The target is a bacterial DUF7716 domain-containing protein, possibly a single domain of it: MKLRDVLLKSEELDENDVVFAMKPWSLETEAKVVSFAPGDFVPRFLQDDLFEYFLEAPLIADIRSQITDEGGDPEEVLRILLYYAENDAFLQR

The starting antibody Fv, numbered sequentially along each chain, is: VH: EVKLVESGEGLVKPGGSLKLSCAASGFTFGDYGMSWVRQTPEKRLDWVAYINRVGNVTYYADTVKGRFTISRDNARNTLYLQMSSLKSEDTAMYYCTRDEKLGYYYGMDVWGTGTTVTVSS VL: DIVMTQSQKFMSTSVGDRVSVTCKASQNVRKRVAWYQQKSGQSPKVVIYSASYRESGVPDRFTGSGSGTDFTLTISNVQSEDLAEYFCHQKYFGTSTFGGGTKLEIK

Co-folded model of the target and the binder:
Amino acid sequence: MKLRDVLLKSEELDENDVVFAMKPWSLETEAKVVSFAPGDFVPRFLQDDLFEYFLEAPLIADIRSQITDEGGDPEEVLRILLYYAENDAFLQR
Amino acid sequence: EVKLVESGEGLVKPGGSLKLSCAASGFTFGDYGMSWVRQTPEKRLDWVAYINRVGNVTYYADTVKGRFTISRDNARNTLYLQMSSLKSEDTAMYYCTRDEKLGYYYGMDVWGTGTTVTVSS
Amino acid sequence: DIVMTQSQKFMSTSVGDRVSVTCKASQNVRKRVAWYQQKSGQSPKVVIYSASYRESGVPDRFTGSGSGTDFTLTISNVQSEDLAEYFCHQKYFGTSTFGGGTKLEIK
């Protein structure tokens, strides 16, 4: 699955879902969605060491909502999500 | 051994300036975001500033914005805090902290021993 | 900004007791809360990450719970070495704020 497709359909994610993606990160990189039970340890890398923690579903939803409320379009939301995952910071608009 | 050591303590008059340094060892410094956190004489912890791994993104607490500058030199494994226009309420013990997550979890997992800044007439 | 409130500044306890330190966020911070222990004369030390995950080496009598706005650090079977000040901390959307602290004392 492409990271772009996962993020565009992020409203379909469950609150326990976590997105993992292959470095280098771009919207065209491969991604996986994995659900974790409350209290489970969420690893940095999946078992194959190829897929690294990107963002969790609740955080993706919060960021999307904030940017949409500020008038951002869907493509801008995707760029800001990438930037936030890389930098633990918002891209200045 | 993962270690953070601050330096640059001082007694400064209001309006003065001071630069703090933090030497990091025992880990790959450039892989981690870093923060300065201060502890007031009343024992309150106040986050001061954050800088990301590369050093191209910074955040500041409102109380220090425009007066303090966080920076890093990844080649020298050193974090800095340049303080100017110091006020009495800046009097505190200043801690260097490792503040970048390498995954899902958030927390400041390494703290230095602290360095004291006193702003007094 | 997000205010973290620890309404009790002091709590008295005895060895073997169960105590709960509470922290309230002024807005939803999901699970982005950590707890720090500070003993007299020492730097703070993280004990709980992400509301409920213990740092390596922290005894399992320390448990964290909560999500959203209400967070609790519970210490069961309190030991003398647990007497310290405890701070909650949020890191949500690029800023961070500490609670005012709760000092745990022995009677």

Nothing here has been tested at the bench, so the structures and all effects on binding are model predictions.

Replacing VH Gly103 with Leu, in CDR-H3, is predicted to diminish binding. The glycine only grazes target Arg44 and Tyr53, and the leucine variant has no reliable pose. The loop may need glycine's flexibility or lack of bulk here, and the starting design remains the reference.

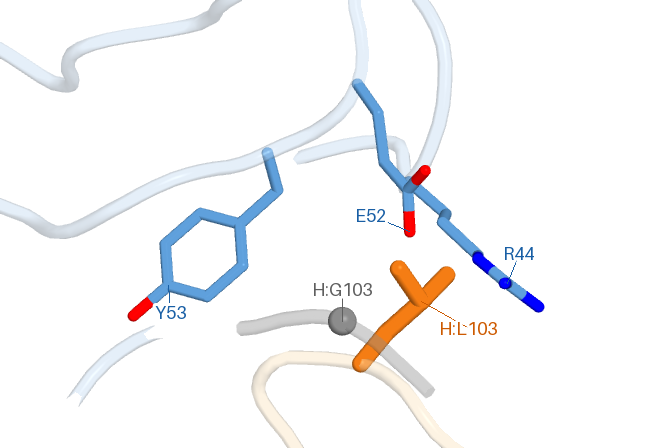
VH Gly103 to Leu, laid onto the earlier pose near target Arg44, Glu52 and Tyr53, with the old residue gray, the new orange and the target blue. In every panel, a dashed line is a polar contact in that particular model; only those that persist from model to model count as bonds in the text.

Next door, VH Tyr104 to Pro leaves predicted binding about the same. Tyrosine lies against target Val42, Tyr53 and Glu56, and proline keeps the first two, so an aromatic ring seems dispensable in this setting. The replacement is not carried forward.

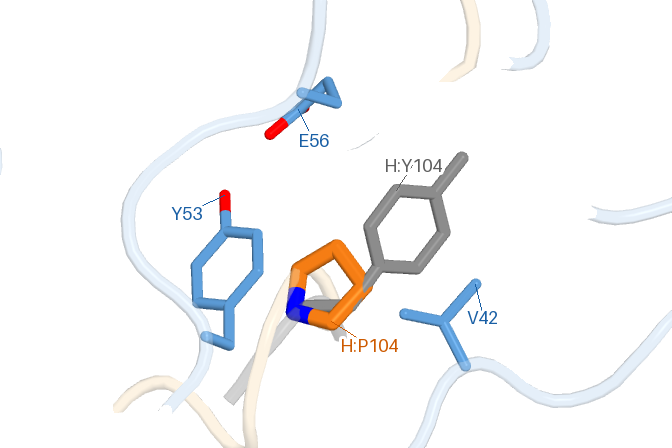
VH Tyr104 to Pro, with target Val42, Tyr53 and Glu56.

In CDR-H2, VH Arg53 to Lys gives a poorer predicted binder. Arginine hydrogen-bonds to the backbone of target Glu86, despite the like charge of target Lys23 nearby. The lysine variant cannot be placed with confidence. Since the charge is conserved, arginine's reach or its several hydrogen-bond donors may be what matters.

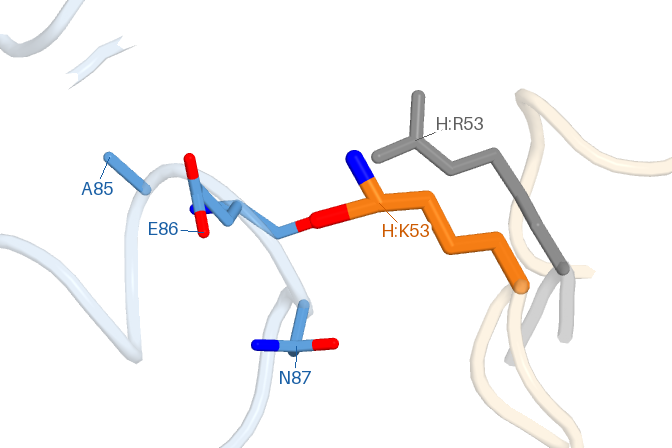
VH Arg53 to Lys, with target Ala85, Glu86 and Asn87.

With VH Tyr104 to Leu, predicted binding is weaker. No dependable pose emerges to show what becomes of the contacts with target Val42, Tyr53 and Glu56. Given that proline is tolerated, shape or loop conformation probably counts for more than hydrophobicity alone.

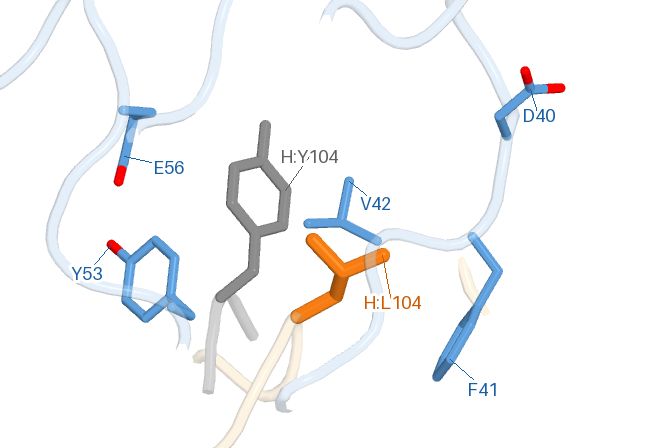
VH Tyr104 to Leu, laid onto the earlier pose near target Val42, Tyr53 and Glu56.

VL Phe93 to Leu, in CDR-L3, is predicted to boost binding. Phenylalanine sits against target Leu59, Asp62, Ile63 and Phe90, a largely hydrophobic patch on and beside a helix. Leucine keeps the three nonpolar partners, and its backbone hydrogen-bonds to target Tyr84, while VL Tyr92 gains packing against target Asp62. The smaller side chain may let the loop settle better. This variant becomes the reference.

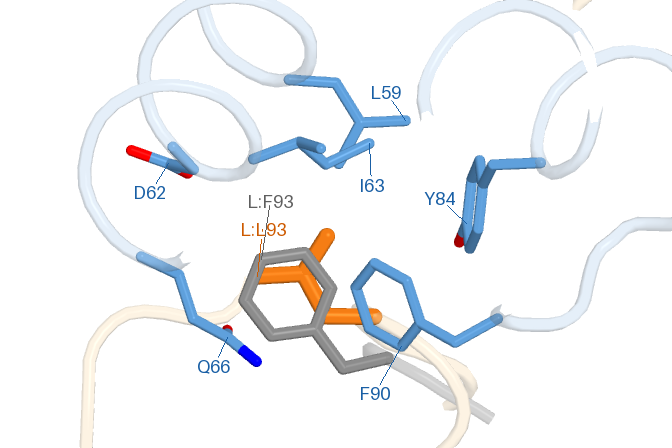
VL Phe93 to Leu, with target Leu59, Asp62, Ile63, Tyr84 and Phe90.

The neighboring replacement, VL Tyr92 to Val, is predicted to destabilize the complex greatly. Tyrosine both rests against target Asp62 and hydrogen-bonds to it. Valine is short and has no hydroxyl to offer a carboxylate, which may be why the variant finds no convincing pose.

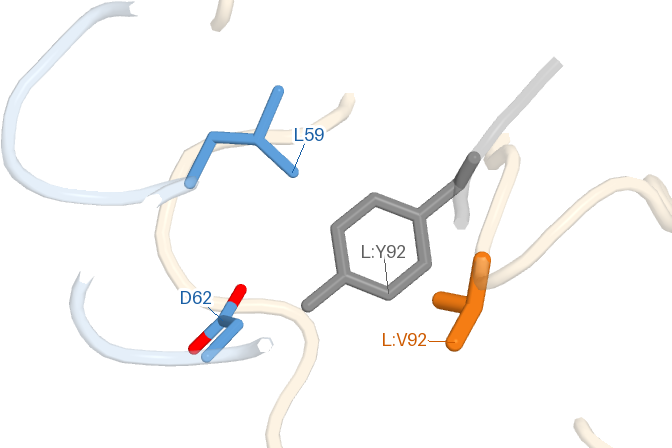
VL Tyr92 to Val, with target Leu59 and Asp62.

VH Asn52 to Ile, in CDR-H2, makes a far better predicted binder. Asparagine hydrogen-bonds to target Asn87, whereas isoleucine merely brushes target Tyr83, Asn87 and Ala89. Elsewhere, VH Lys101 gains a hydrogen bond to the backbone of target Ala85, and VH Val57 loses its packing on target Tyr83. A nonpolar residue may suit this spot, though the contacts hardly explain so large a gain. The new reference carries VH Ile52 and VL Leu93.

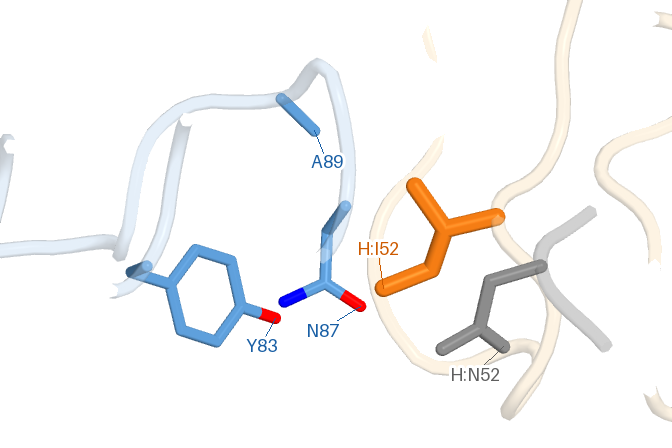
VH Asn52 to Ile, with target Tyr83, Asn87 and Ala89.

On this background, VH Gly103 to Leu is far inferior by the score. Leucine makes only glancing contact with target Tyr53, no longer reaches target Arg44, and costs the bond from VH Lys101 to target Ala85. The added bulk seems to disturb the loop without supplying useful packing.

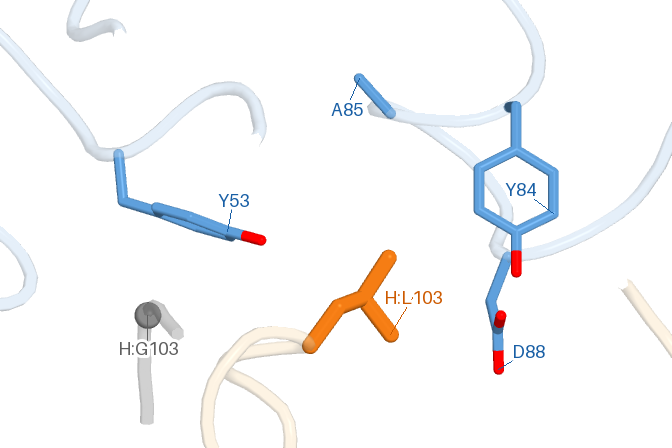
VH Gly103 to Leu, with the old binder laid onto the new pose, near target Tyr53, Tyr84, Ala85 and Asp88.

Predicted binding is much weaker with VH Tyr104 to Arg. Arginine still lies against target Tyr53 but gives up Val42 and Glu56, coming to rest beside target Arg44 instead. Repulsion between the two positive charges plausibly contributes, as may the loss of the VH Lys101 bond to target Ala85.

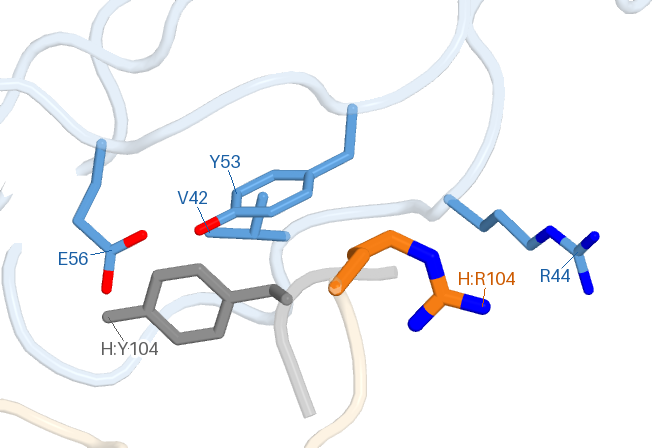
VH Tyr104 to Arg, with target Val42, Arg44, Tyr53 and Glu56.

In CDR-L1, VL Arg30 to His is predicted to diminish binding sharply. Arginine leans on target Pro58 and forms a salt bridge with Asp62 of the same helix. Histidine keeps the proline contact but offers only a hydrogen bond to the aspartate, and VL Leu93 loses packing on target Tyr84. A shorter, mostly neutral residue appears a poor substitute for the ion pair.

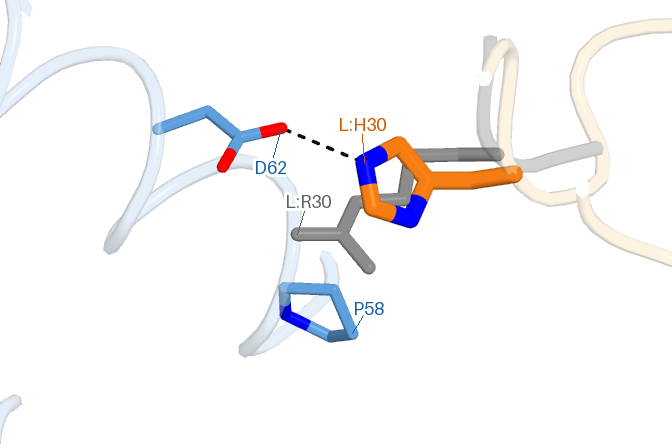
VL Arg30 to His, with target Pro58 and Asp62.

VH Tyr105 to Ile, in CDR-H3, yields a much poorer predicted binder. Tyrosine rests on Phe41 in a target loop and hydrogen-bonds to the backbone of Val42. Isoleucine scarcely reaches the phenylalanine and cannot make that bond. New packing of VH Leu102 on target Arg44 apparently does not compensate.

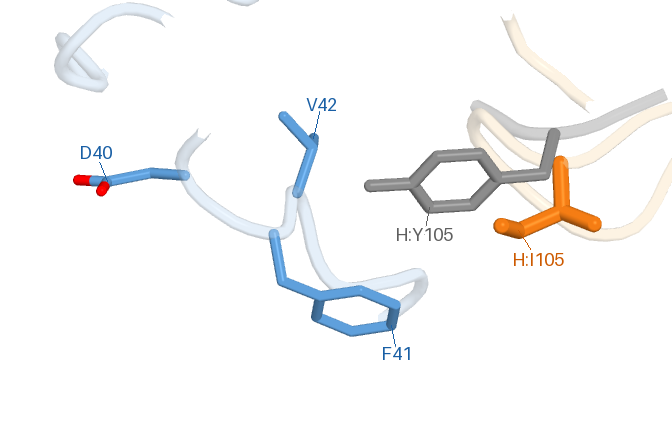
VH Tyr105 to Ile, with target Asp40, Phe41 and Val42.

VH Tyr104 to Trp is predicted to destabilize the complex considerably. Tryptophan retains all three target partners, Val42, Tyr53 and Glu56, and VL Arg32 even gains bonds to the latter two. However, VH Tyr105 loses its hold on target Phe41 and Val42, and VL Leu93 slips off target Tyr84. The larger ring may fit at its neighbor's expense.

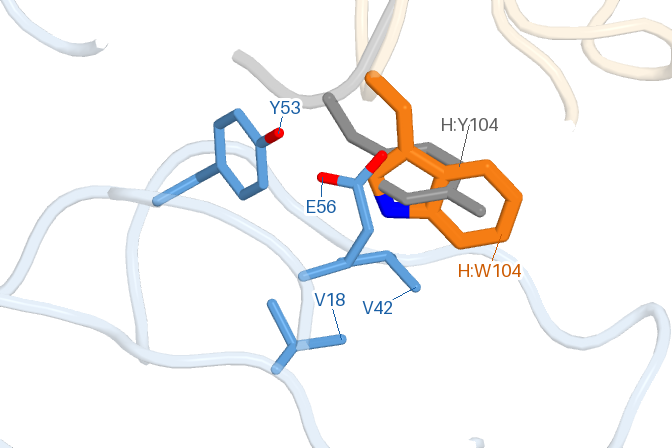
VH Tyr104 to Trp, with target Val18, Val42, Tyr53 and Glu56.

The variant with VH Gly103 to Lys is far inferior by the score. Lysine finds no lasting partner where glycine skims target Arg44 and Tyr53, and the hydrogen bonds from VH Arg53 and VH Lys101 to the target backbone at Glu86 and Ala85 both disappear. As with leucine, a long side chain seems to unsettle the loop.

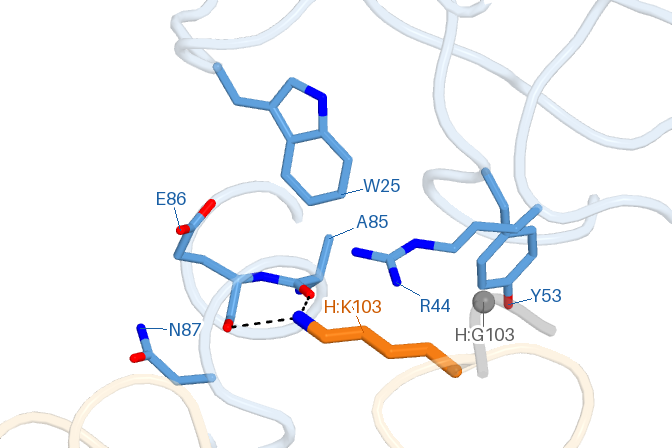
VH Gly103 to Lys, with target Arg44, Tyr53, Ala85 and Glu86.

Changing VL Arg30 to Trp leaves predicted binding much weaker. The ring stays against target Pro58, but the salt bridge to Asp62 is gone. VL Arg32 gains one with target Glu56, yet that does not rescue the variant, suggesting that the charge pair at Asp62 matters in itself.

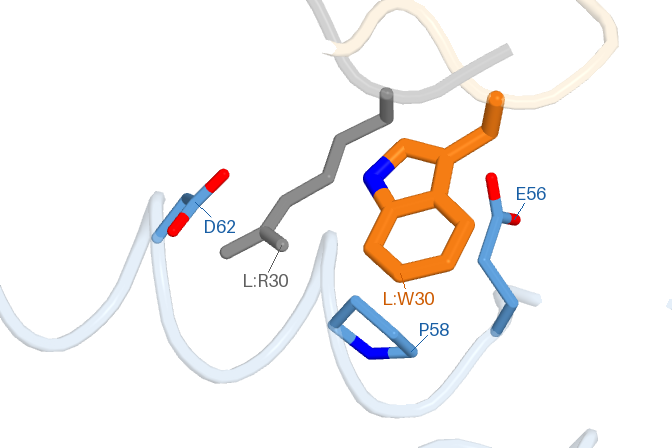
VL Arg30 to Trp, with target Glu56, Pro58 and Asp62.

VL Arg30 to Glu is predicted to diminish binding greatly. Glutamate also keeps the contact with target Pro58, but it loses the Asp62 salt bridge and puts a negative charge beside target Glu56. The bond from VH Arg53 to target Glu86 goes too. All three replacements of VL Arg30 retain the proline contact, which points to the lost positive charge as their shared defect.

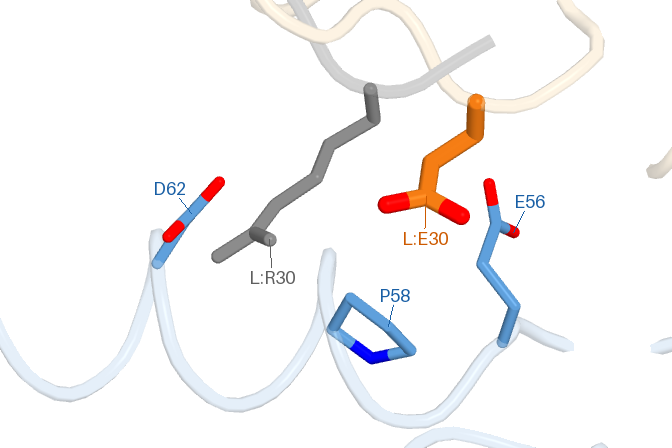
VL Arg30 to Glu, with target Glu56, Pro58 and Asp62.

VH Val57 to Ala, in CDR-H2, is predicted to stabilize the complex. Valine is only loosely in touch with target Tyr83, Ala89 and Phe90, and alanine just as loosely with Tyr83 and Gln92. The gains are nearby, where the backbone of VH Thr58 hydrogen-bonds to target Gln92 and VH Tyr59 settles against that same residue. VL Arg32 also bonds to target Tyr53, although VL Leu93 loses packing on target Leu59 and Tyr84. Trimming the side chain may let CDR-H2 approach the target's C-terminal loop. This variant becomes the reference.

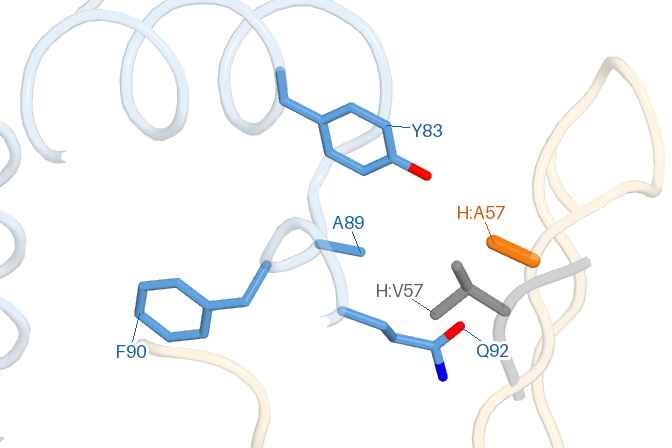
VH Val57 to Ala, with target Tyr83, Ala89, Phe90 and Gln92.

With VH Tyr105 to Phe, predicted binding is weaker. Removing just the hydroxyl eliminates both the hydrogen bond to the target Val42 backbone and the packing on Phe41, although VL Tyr53 picks up a bond to that backbone. The hydroxyl probably holds the ring in place, consistent with the isoleucine result.

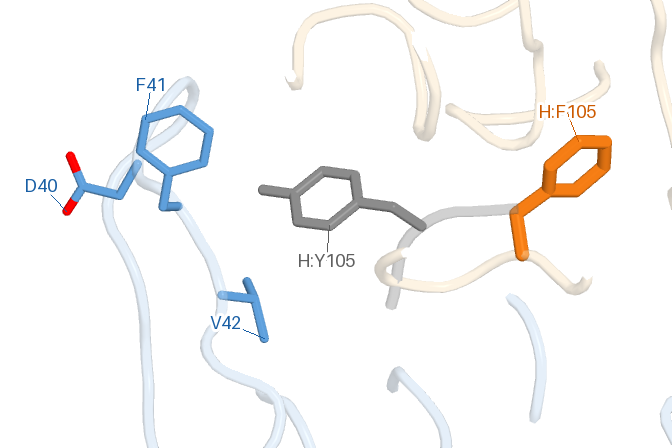
VH Tyr105 to Phe, with target Asp40, Phe41 and Val42.

The best design overall combines VL Phe93 to Leu, VH Asn52 to Ile and VH Val57 to Ala. It is a far better predicted binder than the start, with a confidently modelled interface.

Its sequence is: VH: EVKLVESGEGLVKPGGSLKLSCAASGFTFGDYGMSWVRQTPEKRLDWVAYIIRVGNATYYADTVKGRFTISRDNARNTLYLQMSSLKSEDTAMYYCTRDEKLGYYYGMDVWGTGTTVTVSS VL: DIVMTQSQKFMSTSVGDRVSVTCKASQNVRKRVAWYQQKSGQSPKVVIYSASYRESGVPDRFTGSGSGTDFTLTISNVQSEDLAEYFCHQKYLGTSTFGGGTKLEIK

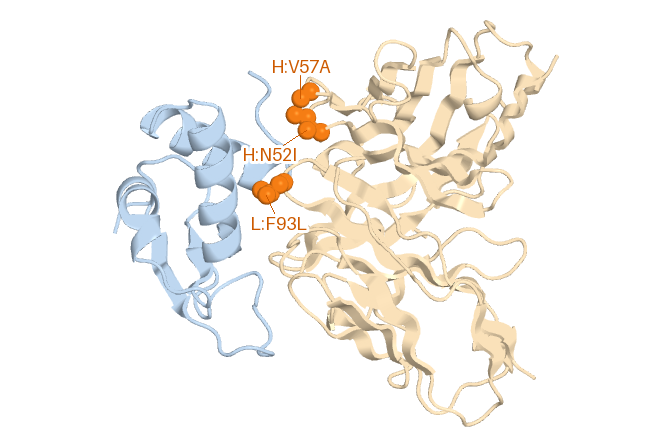
The whole final complex, with the target pale blue, the binder pale orange and the side chains that differ from the start as orange spheres.

Against this target, the predictions favor positive charge facing the acidic residues and moderately sized nonpolar groups on the hydrophobic patch. Around target Asp62, that means arginine at VL 30 for the salt bridge, tyrosine at VL 92 for the hydrogen bond, and leucine over phenylalanine at VL 93, against target Ile63 and Phe90. VL Arg32 pairs with target Glu56 and Asp88, and VL Lys91 with Asp88, though neither is varied here.

Along target residues 86 to 92, the preferred CDR-H2 has isoleucine at VH 52, arginine at VH 53 for target Glu86, and a small residue at VH 57, with VH Thr58 and Tyr59 engaging the target's tail. In CDR-H3, the predictions favor glycine at VH 103, tyrosine at VH 104 (proline is comparable on the starting design), and tyrosine with its hydroxyl at VH 105 for the target Val42 backbone.

They disfavor long side chains at VH 103, leucine, tryptophan or arginine at VH 104, and any loss of the positive charge at VL 30. Even the conservative swaps of VH Arg53 to Lys and VH Tyr105 to Phe carry a predicted cost.